Reshaping a minibinder for a tail terminator protein

The target is a tail terminator from Alphaproteobacteria, or possibly one domain of it.

Target sequence: MSSLAVKTAVRARLTALWDPVNAAIREPNRSFDPQGRPWIDIRFPGAGADRADIGDAENPLWNEVGAFMVDVYIPAGDGPDLADALAEAAAAIFQGREFDGVECRNRLPGQSGERAPEGMQGAWWGVSFGIGYRYQSIGSP

Starting binder sequence: HRERIREILERAAEAFAGIDRDDPDREEKLRELVEKYSDELLPYLPDPDSPRSERLARAILAGAYIAAVVDDPALIEKFVDIARQ

Backbone model:
Amino acid sequence: MSSLAVKTAVRARLTALWDPVNAAIREPNRSFDPQGRPWIDIRFPGAGADRADIGDAENPLWNEVGAFMVDVYIPAGDGPDLADALAEAAAAIFQGREFDGVECRNRLPGQSGERAPEGMQGAWWGVSFGIGYRYQSIGSP
Amino acid sequence: HRERIREILERAAEAFAGIDRDDPDREEKLRELVEKYSDELLPYLPDPDSPRSERLARAILAGAYIAAVVDDPALIEKFVDIARQ
Repeated sequence: MSSLAVKTAVRARLTALWDPVNAAIREPNRSFDPQGRPWIDIRFPGAGADRADIGDAENPLWNEVGAFMVDVYIPAGDGPDLADALAEAAAAIFQGREFDGVECRNRLPGQSGERAPEGMQGAWWGVSFGIGYRYQSIGSP
Repeated sequence: HRERIREILERAAEAFAGIDRDDPDREEKLRELVEKYSDELLPYLPDPDSPRSERLARAILAGAYIAAVVDDPALIEKFVDIARQ
């Protein structure tokens, strides 16, 4: 499972760089009404942590390696171009970037298609992609 | 009209980069720039009279904004390609 530090850094970066005029950002476990606008979500499907150094038992260096998924949703029937544009903009925030100790890597494949996301009314077209990352920390993972 | 789209997005990215991060009016200035460049871009999209195309223009401008804030102007070409879809 991705650490709190990684989840916090990733969400803060999206919030700081995503222009609020373009799409709404859904927060987990909170009521959300996009009002017919496109919207974006981040999921953390999992991660592992391994010790990166051998010789320092008191202050071990840990490597967390994982991925997060970015989901972009638009109203169904608006065609694929809008979702593609928003997905590319979102990917540019993360792919190949480093921030707050999070080293983002290559984009990973996701799925696209019509969806009924949990807790949302209506039909949506979703485009998803993953971002692989490494996060180093000292002490507990 | 690829060259014209590129020119619009490059000018937009330069304008976005020109706003101080600490400007107390940053959000208002961003909104004004997005409206300006979306209006310039819209005639070059496939169906400029559609509300869908207006949303697409704004999404493409999000790409130019991101190119500016991460200082990666090579990203502009990706959004030019999307605008020509």

All structures and changes in binding described here are a computational model's predictions, and none was observed in an experiment.

Does predicted binding rise after R58Y? R58, in the binder's third helix, only grazes target V21 and N22. Each design is compared with the reference, the best design so far, which for now is the starting binder.

Result: No, it falls sharply, and the model finds no convincing way to dock the binder. A rigid aromatic ring may fit poorly beside this target loop, where arginine can bend and offer hydrogen bonds.

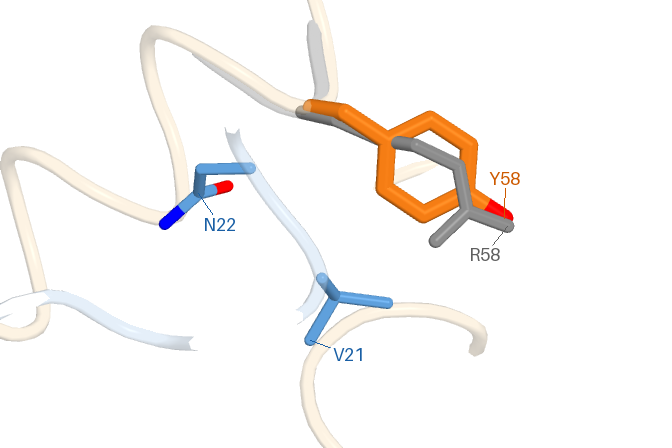
R58Y near target V21 and N22, overlaid on the reference pose, with the old side chain in gray, the new one in orange and target residues in blue. Throughout, dashed lines are the polar contacts of just the one model drawn; only those that persist from model to model count as bonds in the text.

Should A62N be avoided? Binder A62, a turn further along the third helix, rests against target N22.

Result: Not necessarily; it is predicted to be about neutral. N62 still lies against N22, while binder R55 loses contact with target L82. The site seems to tolerate a somewhat larger, polar side chain without rewarding it, and the reference keeps alanine.

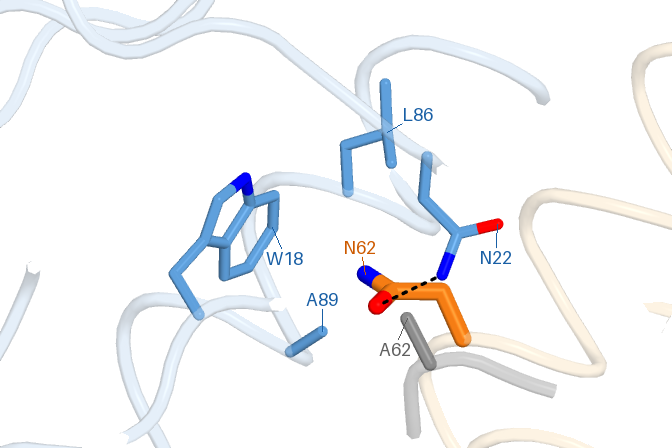
A62N with target W18, N22, L86 and A89.

Is this binder improved by D72A? D72, in the loop between the binder's third and fourth helices, forms a salt bridge with target R97.

Result: It appears so; predicted binding improves, and this design becomes the reference. A72 makes no lasting contact with the target, but the interface rearranges elsewhere. Binder V34 meets target N22, and binder A59 trades target L86 for P38 and L82. Binder R55 leaves target L82, and binder L56 leaves target D81. The salt bridge may have been holding the binder in a position that suited the rest of its surface less well.

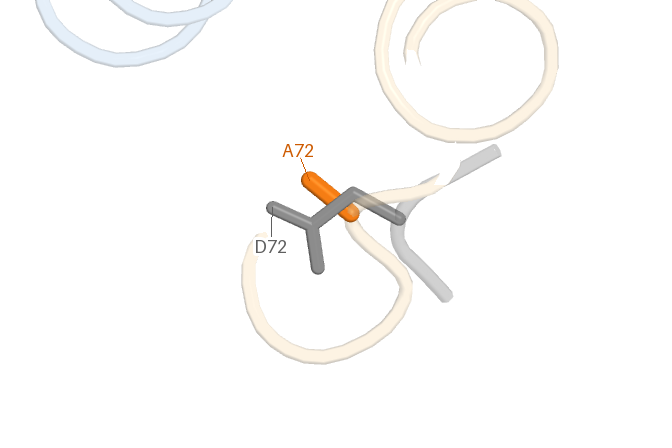
D72A, with the earlier binder overlaid on the new pose and no target residue close enough to draw.

Does L56P hurt binding? In the reference, L56 of the binder's third helix packs against target L82.

Result: Yes, it hurts predicted binding badly, leaving no reliable pose. Proline lacks the backbone NH that a helix uses for hydrogen bonding, so it probably distorts the main binding helix as well as removing a good hydrophobic partner for L82.

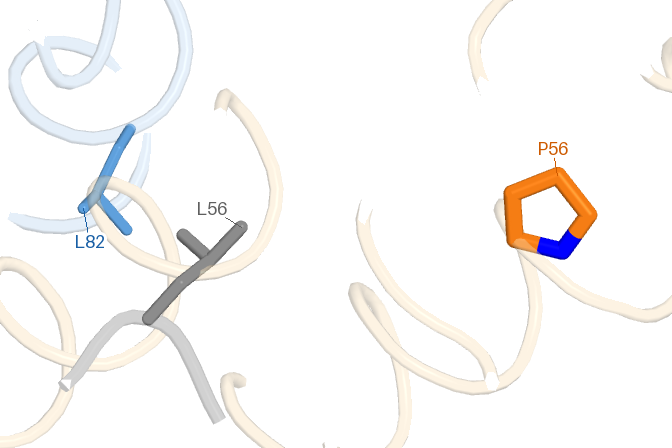
L56P beside target L82, overlaid on the reference pose.

Is binding predicted to rise after G63Q? Binder G63 lies in the middle of the third helix and just brushes target L86.

Result: No, it drops steeply. Q63 hydrogen bonds to the backbone of target A85 and packs against A85 and A89, and binder A59 regains target L86. However, binder V34, A59 and A62 lose their respective contacts with target N22, P38 and D19. Glycine probably lets the two proteins sit close together here, and a side chain props them apart.

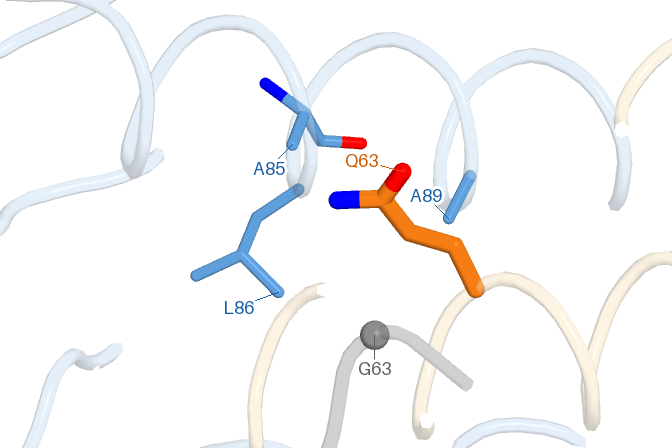
G63Q with target A85, L86 and A89.

Is L61H a substitution to avoid? L61, also in the binder's third helix, has only a glancing contact with target D19.

Result: Yes, predicted binding drops heavily, and no trustworthy complex emerges. So faint a contact hardly explains this. Leucine may instead support the binder's own hydrophobic core, a job for which the more polar histidine is less suited.

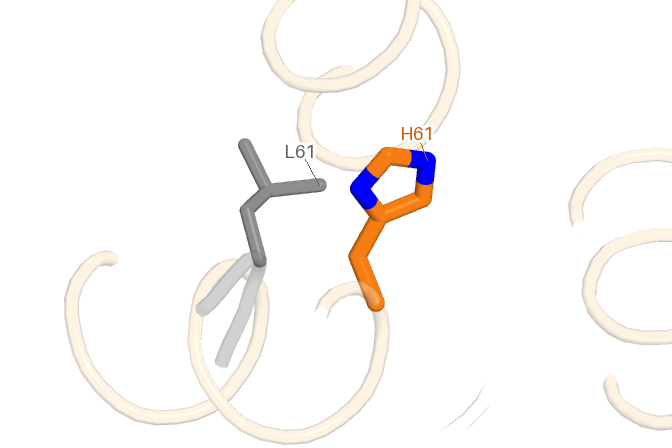
L61H, with no target residue close enough to draw.

Does F79R improve this binder? F79, in the binder's fourth helix, packs against A85 and L86 on a target helix.

Result: It appears not; predicted binding is far worse, and the model cannot place the binder with confidence. The likely cause is that a charged group replaces a hydrophobic ring on a nonpolar patch, where burying a charge is costly.

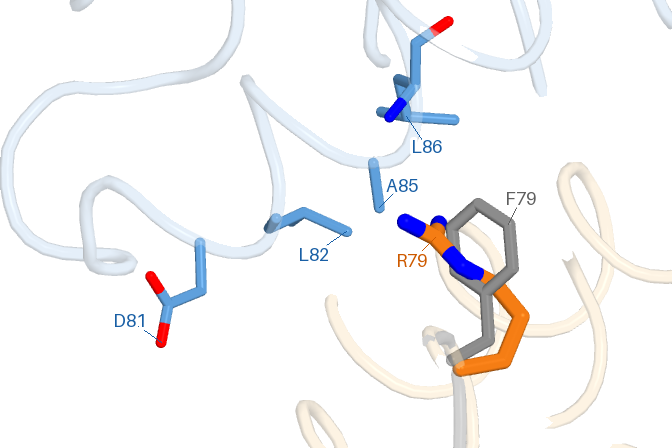
F79R with target D81, L82, A85 and L86, overlaid on the reference pose.

Does G63S harm binding? This puts a much smaller side chain than glutamine at the binder glycine that skims target L86.

Result: Yes, the predicted harm is again large. S63 also hydrogen bonds to the backbone of target A85, binder A59 reaches target L86, and binder K78 forms a salt bridge with target E88. Meanwhile binder V34, A59 and V69 part from target N22, P38 and L17, respectively. Both substitutions at this position add a hydrogen bond and still fare badly, which suggests that even a small side chain upsets the fit.

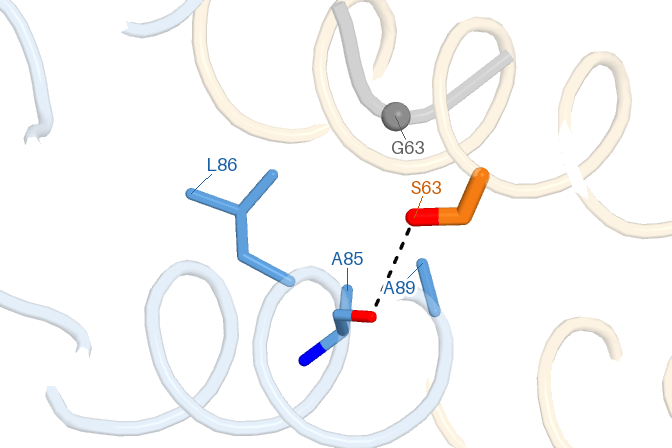
G63S with target A85, L86 and A89.

Does predicted binding go up with I66R? I66, in the binder's third helix, nestles against target W18, A89 and I93.

Result: No, it goes down a long way, with no dependable pose. These target residues form a hydrophobic surface that suits isoleucine. Arginine is probably both too long and too polar to take its place.

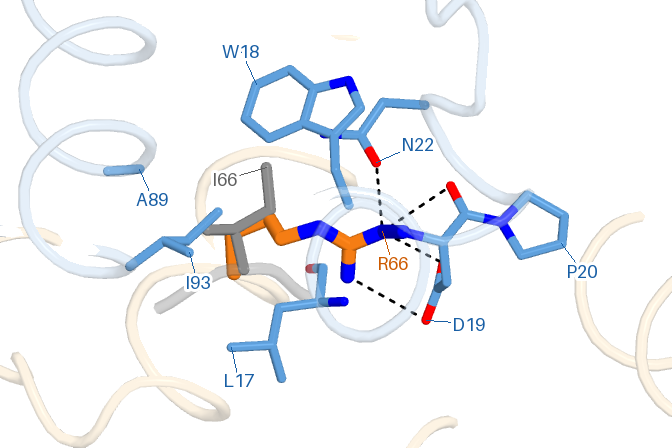
I66R with target L17, W18, D19, P20, N22, A89 and I93.

Should V70W be avoided? V70, at the end of the binder's third helix, packs against target A92 and I93, and its backbone hydrogen bonds to target R97.

Result: Yes, predicted binding suffers greatly, and the model settles on no clear docking arrangement. Tryptophan is hydrophobic too, so size and shape are the likely trouble. A site that fits valine may have no room for a double ring.

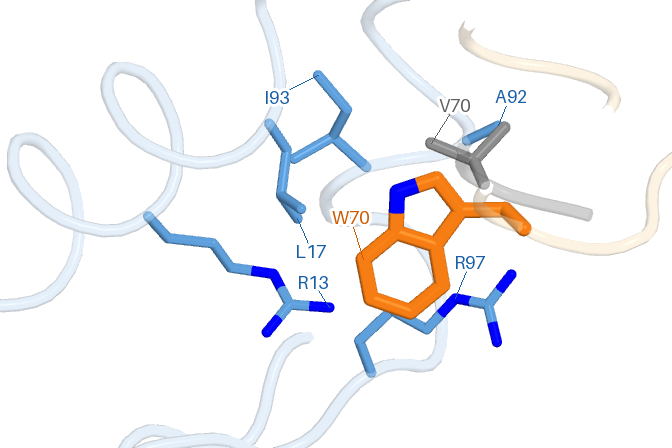
V70W with target R13, L17, A92, I93 and R97.

Is the binder any better with E28R? E28, in the binder's second helix, has no persistent contact with the target.

Result: It appears so; predicted binding is stronger, and this design, carrying D72A+E28R, is the new reference. R28 makes no persistent contact either, so the contacts do not explain the gain. Swapping a negative charge for a positive one might favor the approach to acidic target residues such as D19, or might steady the binder's own helix.

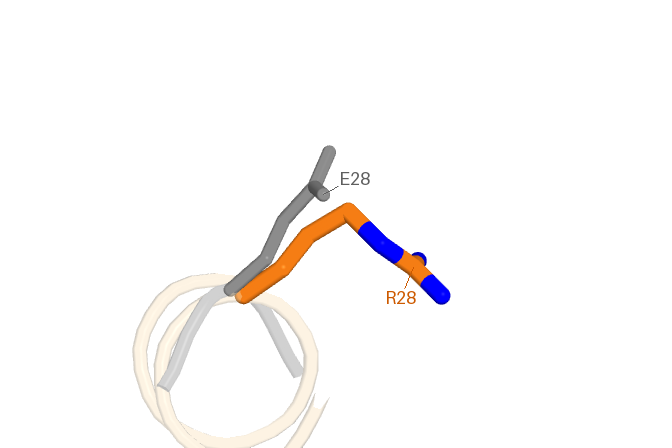
E28R, with no target residue close enough to draw.

Does A72D hurt binding? Binder A72 has no regular partner on the target, and this substitution returns the original aspartate to the loop while keeping R28.

Result: Yes, it hurts predicted binding severely. D72 packs against target R97 and restores the salt bridge, and the pose shifts. Binder R52, R55 and L56 pick up target D78, L82 and D81, respectively, but binder L30 leaves target P20 and V21, and binder V34 leaves target N22. This supports the idea that pairing with R97 draws the binder's second helix away from the target loop, costing more than the salt bridge brings.

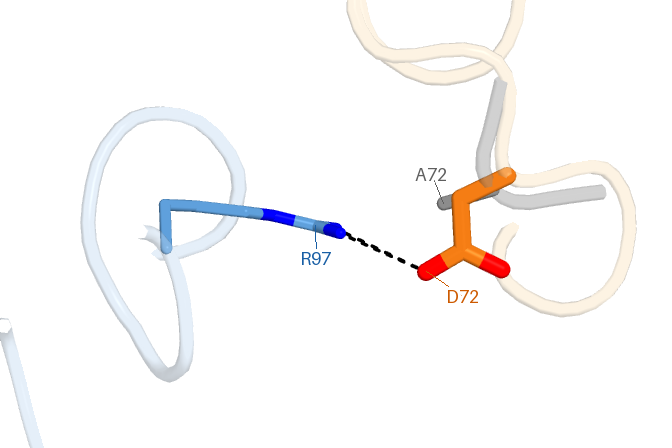
A72D with target R97, the earlier binder overlaid on the new pose.

Does predicted binding increase after Y65R? Y65, in the binder's third helix, lies across target loop residues W18, D19 and P20.

Result: No, it decreases. R65 keeps contact with D19 and forms a salt bridge to it, but no longer packs against W18 or P20. Binder L30 also loses target P20, and binder K78 loses target E88. The broad tyrosine ring seems to be worth more on this loop than a charge pair.

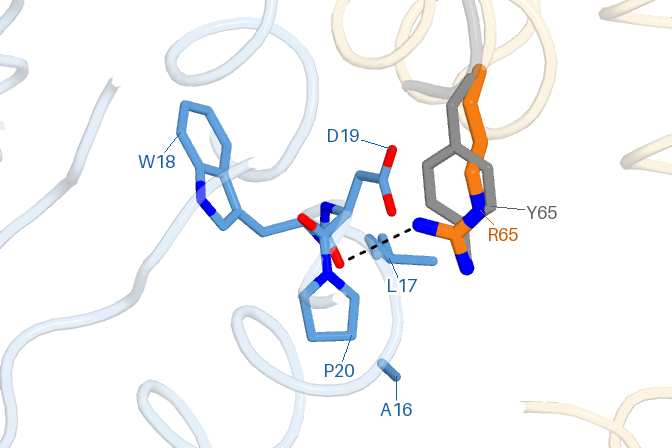
Y65R with target A16, L17, W18, D19 and P20.

Is V34I best avoided? V34, in the binder's second helix, sits against target N22.

Result: Yes, predicted binding falls off sharply. I34 no longer packs against N22 and only grazes target D19. Binder L30 loses target P20 and V21, and binder A62 loses target D19. Isoleucine is just one carbon larger than valine, but that may be enough to unseat the second helix from this loop.

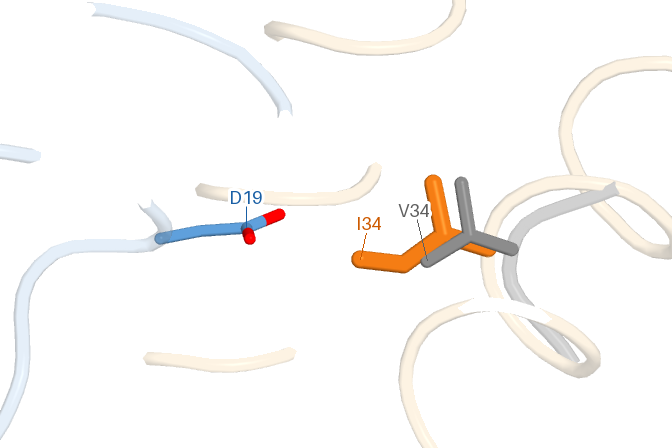
V34I with target D19, the earlier binder overlaid on the new pose.

Is this binder improved by F79L? Here the binder phenylalanine that covers target A85 and L86 gives way to a smaller hydrophobic residue.

Result: It appears not; predicted binding worsens, though less than with arginine. L79 keeps A85 but no longer packs against L86. Binder E27, R52 and L56 gain contacts with target P20, D78 and D81, respectively, while binder V34 and R58 both lose target N22, including the hydrogen bond from R58. Together, the substitutions at this position suggest that it needs both hydrophobicity and the reach of a ring.

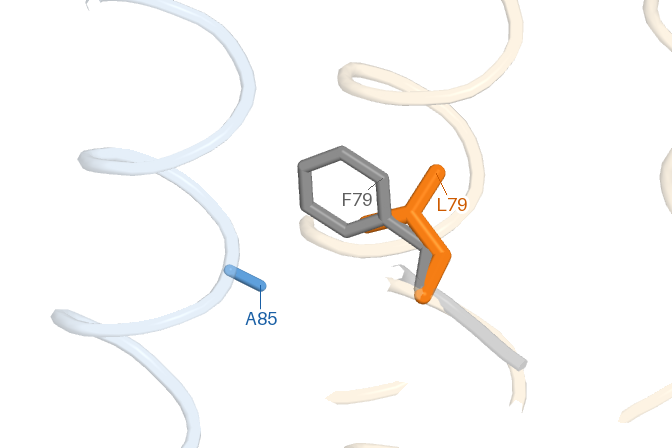
F79L with target A85, the earlier binder overlaid on the new pose.

Does V80A weaken binding? V80, in the binder's fourth helix, does not consistently touch the target.

Result: Yes, predicted binding is weaker. A80 stays clear of the target too, but nearby binder K78 loses its packing against target E88. The effect is presumably indirect, perhaps because valine helps hold the fourth helix against the rest of the binder.

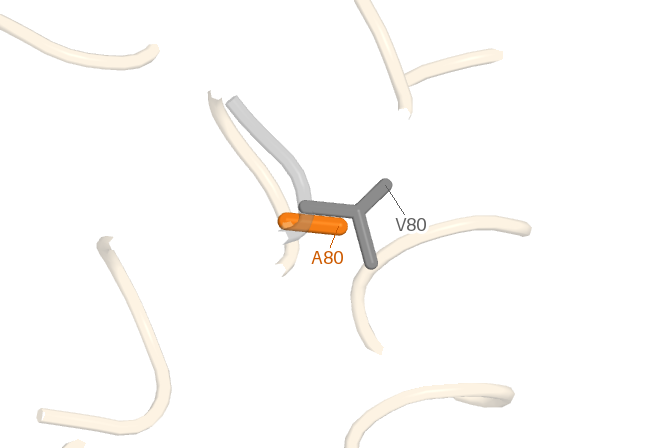
V80A, with no target residue close enough to draw.

The best design overall carries D72A+E28R. It is predicted to bind far better than the starting binder, with a confidently modelled interface, although neither substituted residue is in steady contact with the target.

Final binder sequence: HRERIREILERAAEAFAGIDRDDPDRERKLRELVEKYSDELLPYLPDPDSPRSERLARAILAGAYIAAVVDAPALIEKFVDIARQ

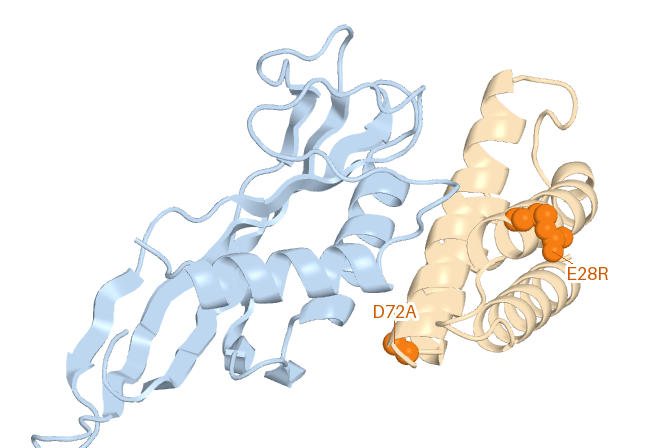
The whole final complex, with the target in pale blue, the binder in pale orange and the side chains that differ from the start as orange spheres.

What does this target want from a binder? The predictions favor close, mostly hydrophobic packing along the target helix from D81 to I93, together with a snug hold on the loop from W18 to N22. Against the helix, they favor binder leucine at 56, glycine at 63, isoleucine at 66, compact valine at 70 and phenylalanine at 79. Against the loop, they favor binder tyrosine at 65, valine at 34 and arginine at 58, which hydrogen bonds to target N22 in the final model. Binder L30 adds packing there, and position 62 accepts alanine or asparagine. At the edge, binder R52 and R55 form salt bridges with target D78, though neither was varied.

Away from steady contact, the predictions favor alanine at binder position 72, arginine at 28, and keeping L61 and V80. They argue against proline within the third helix, charges on the hydrophobic patches, extra bulk at 34, 63 or 70, and an aspartate at 72 that pairs with target R97. In these models, a new salt bridge or hydrogen bond is a poor trade when it loosens the binder's hold on the target loop.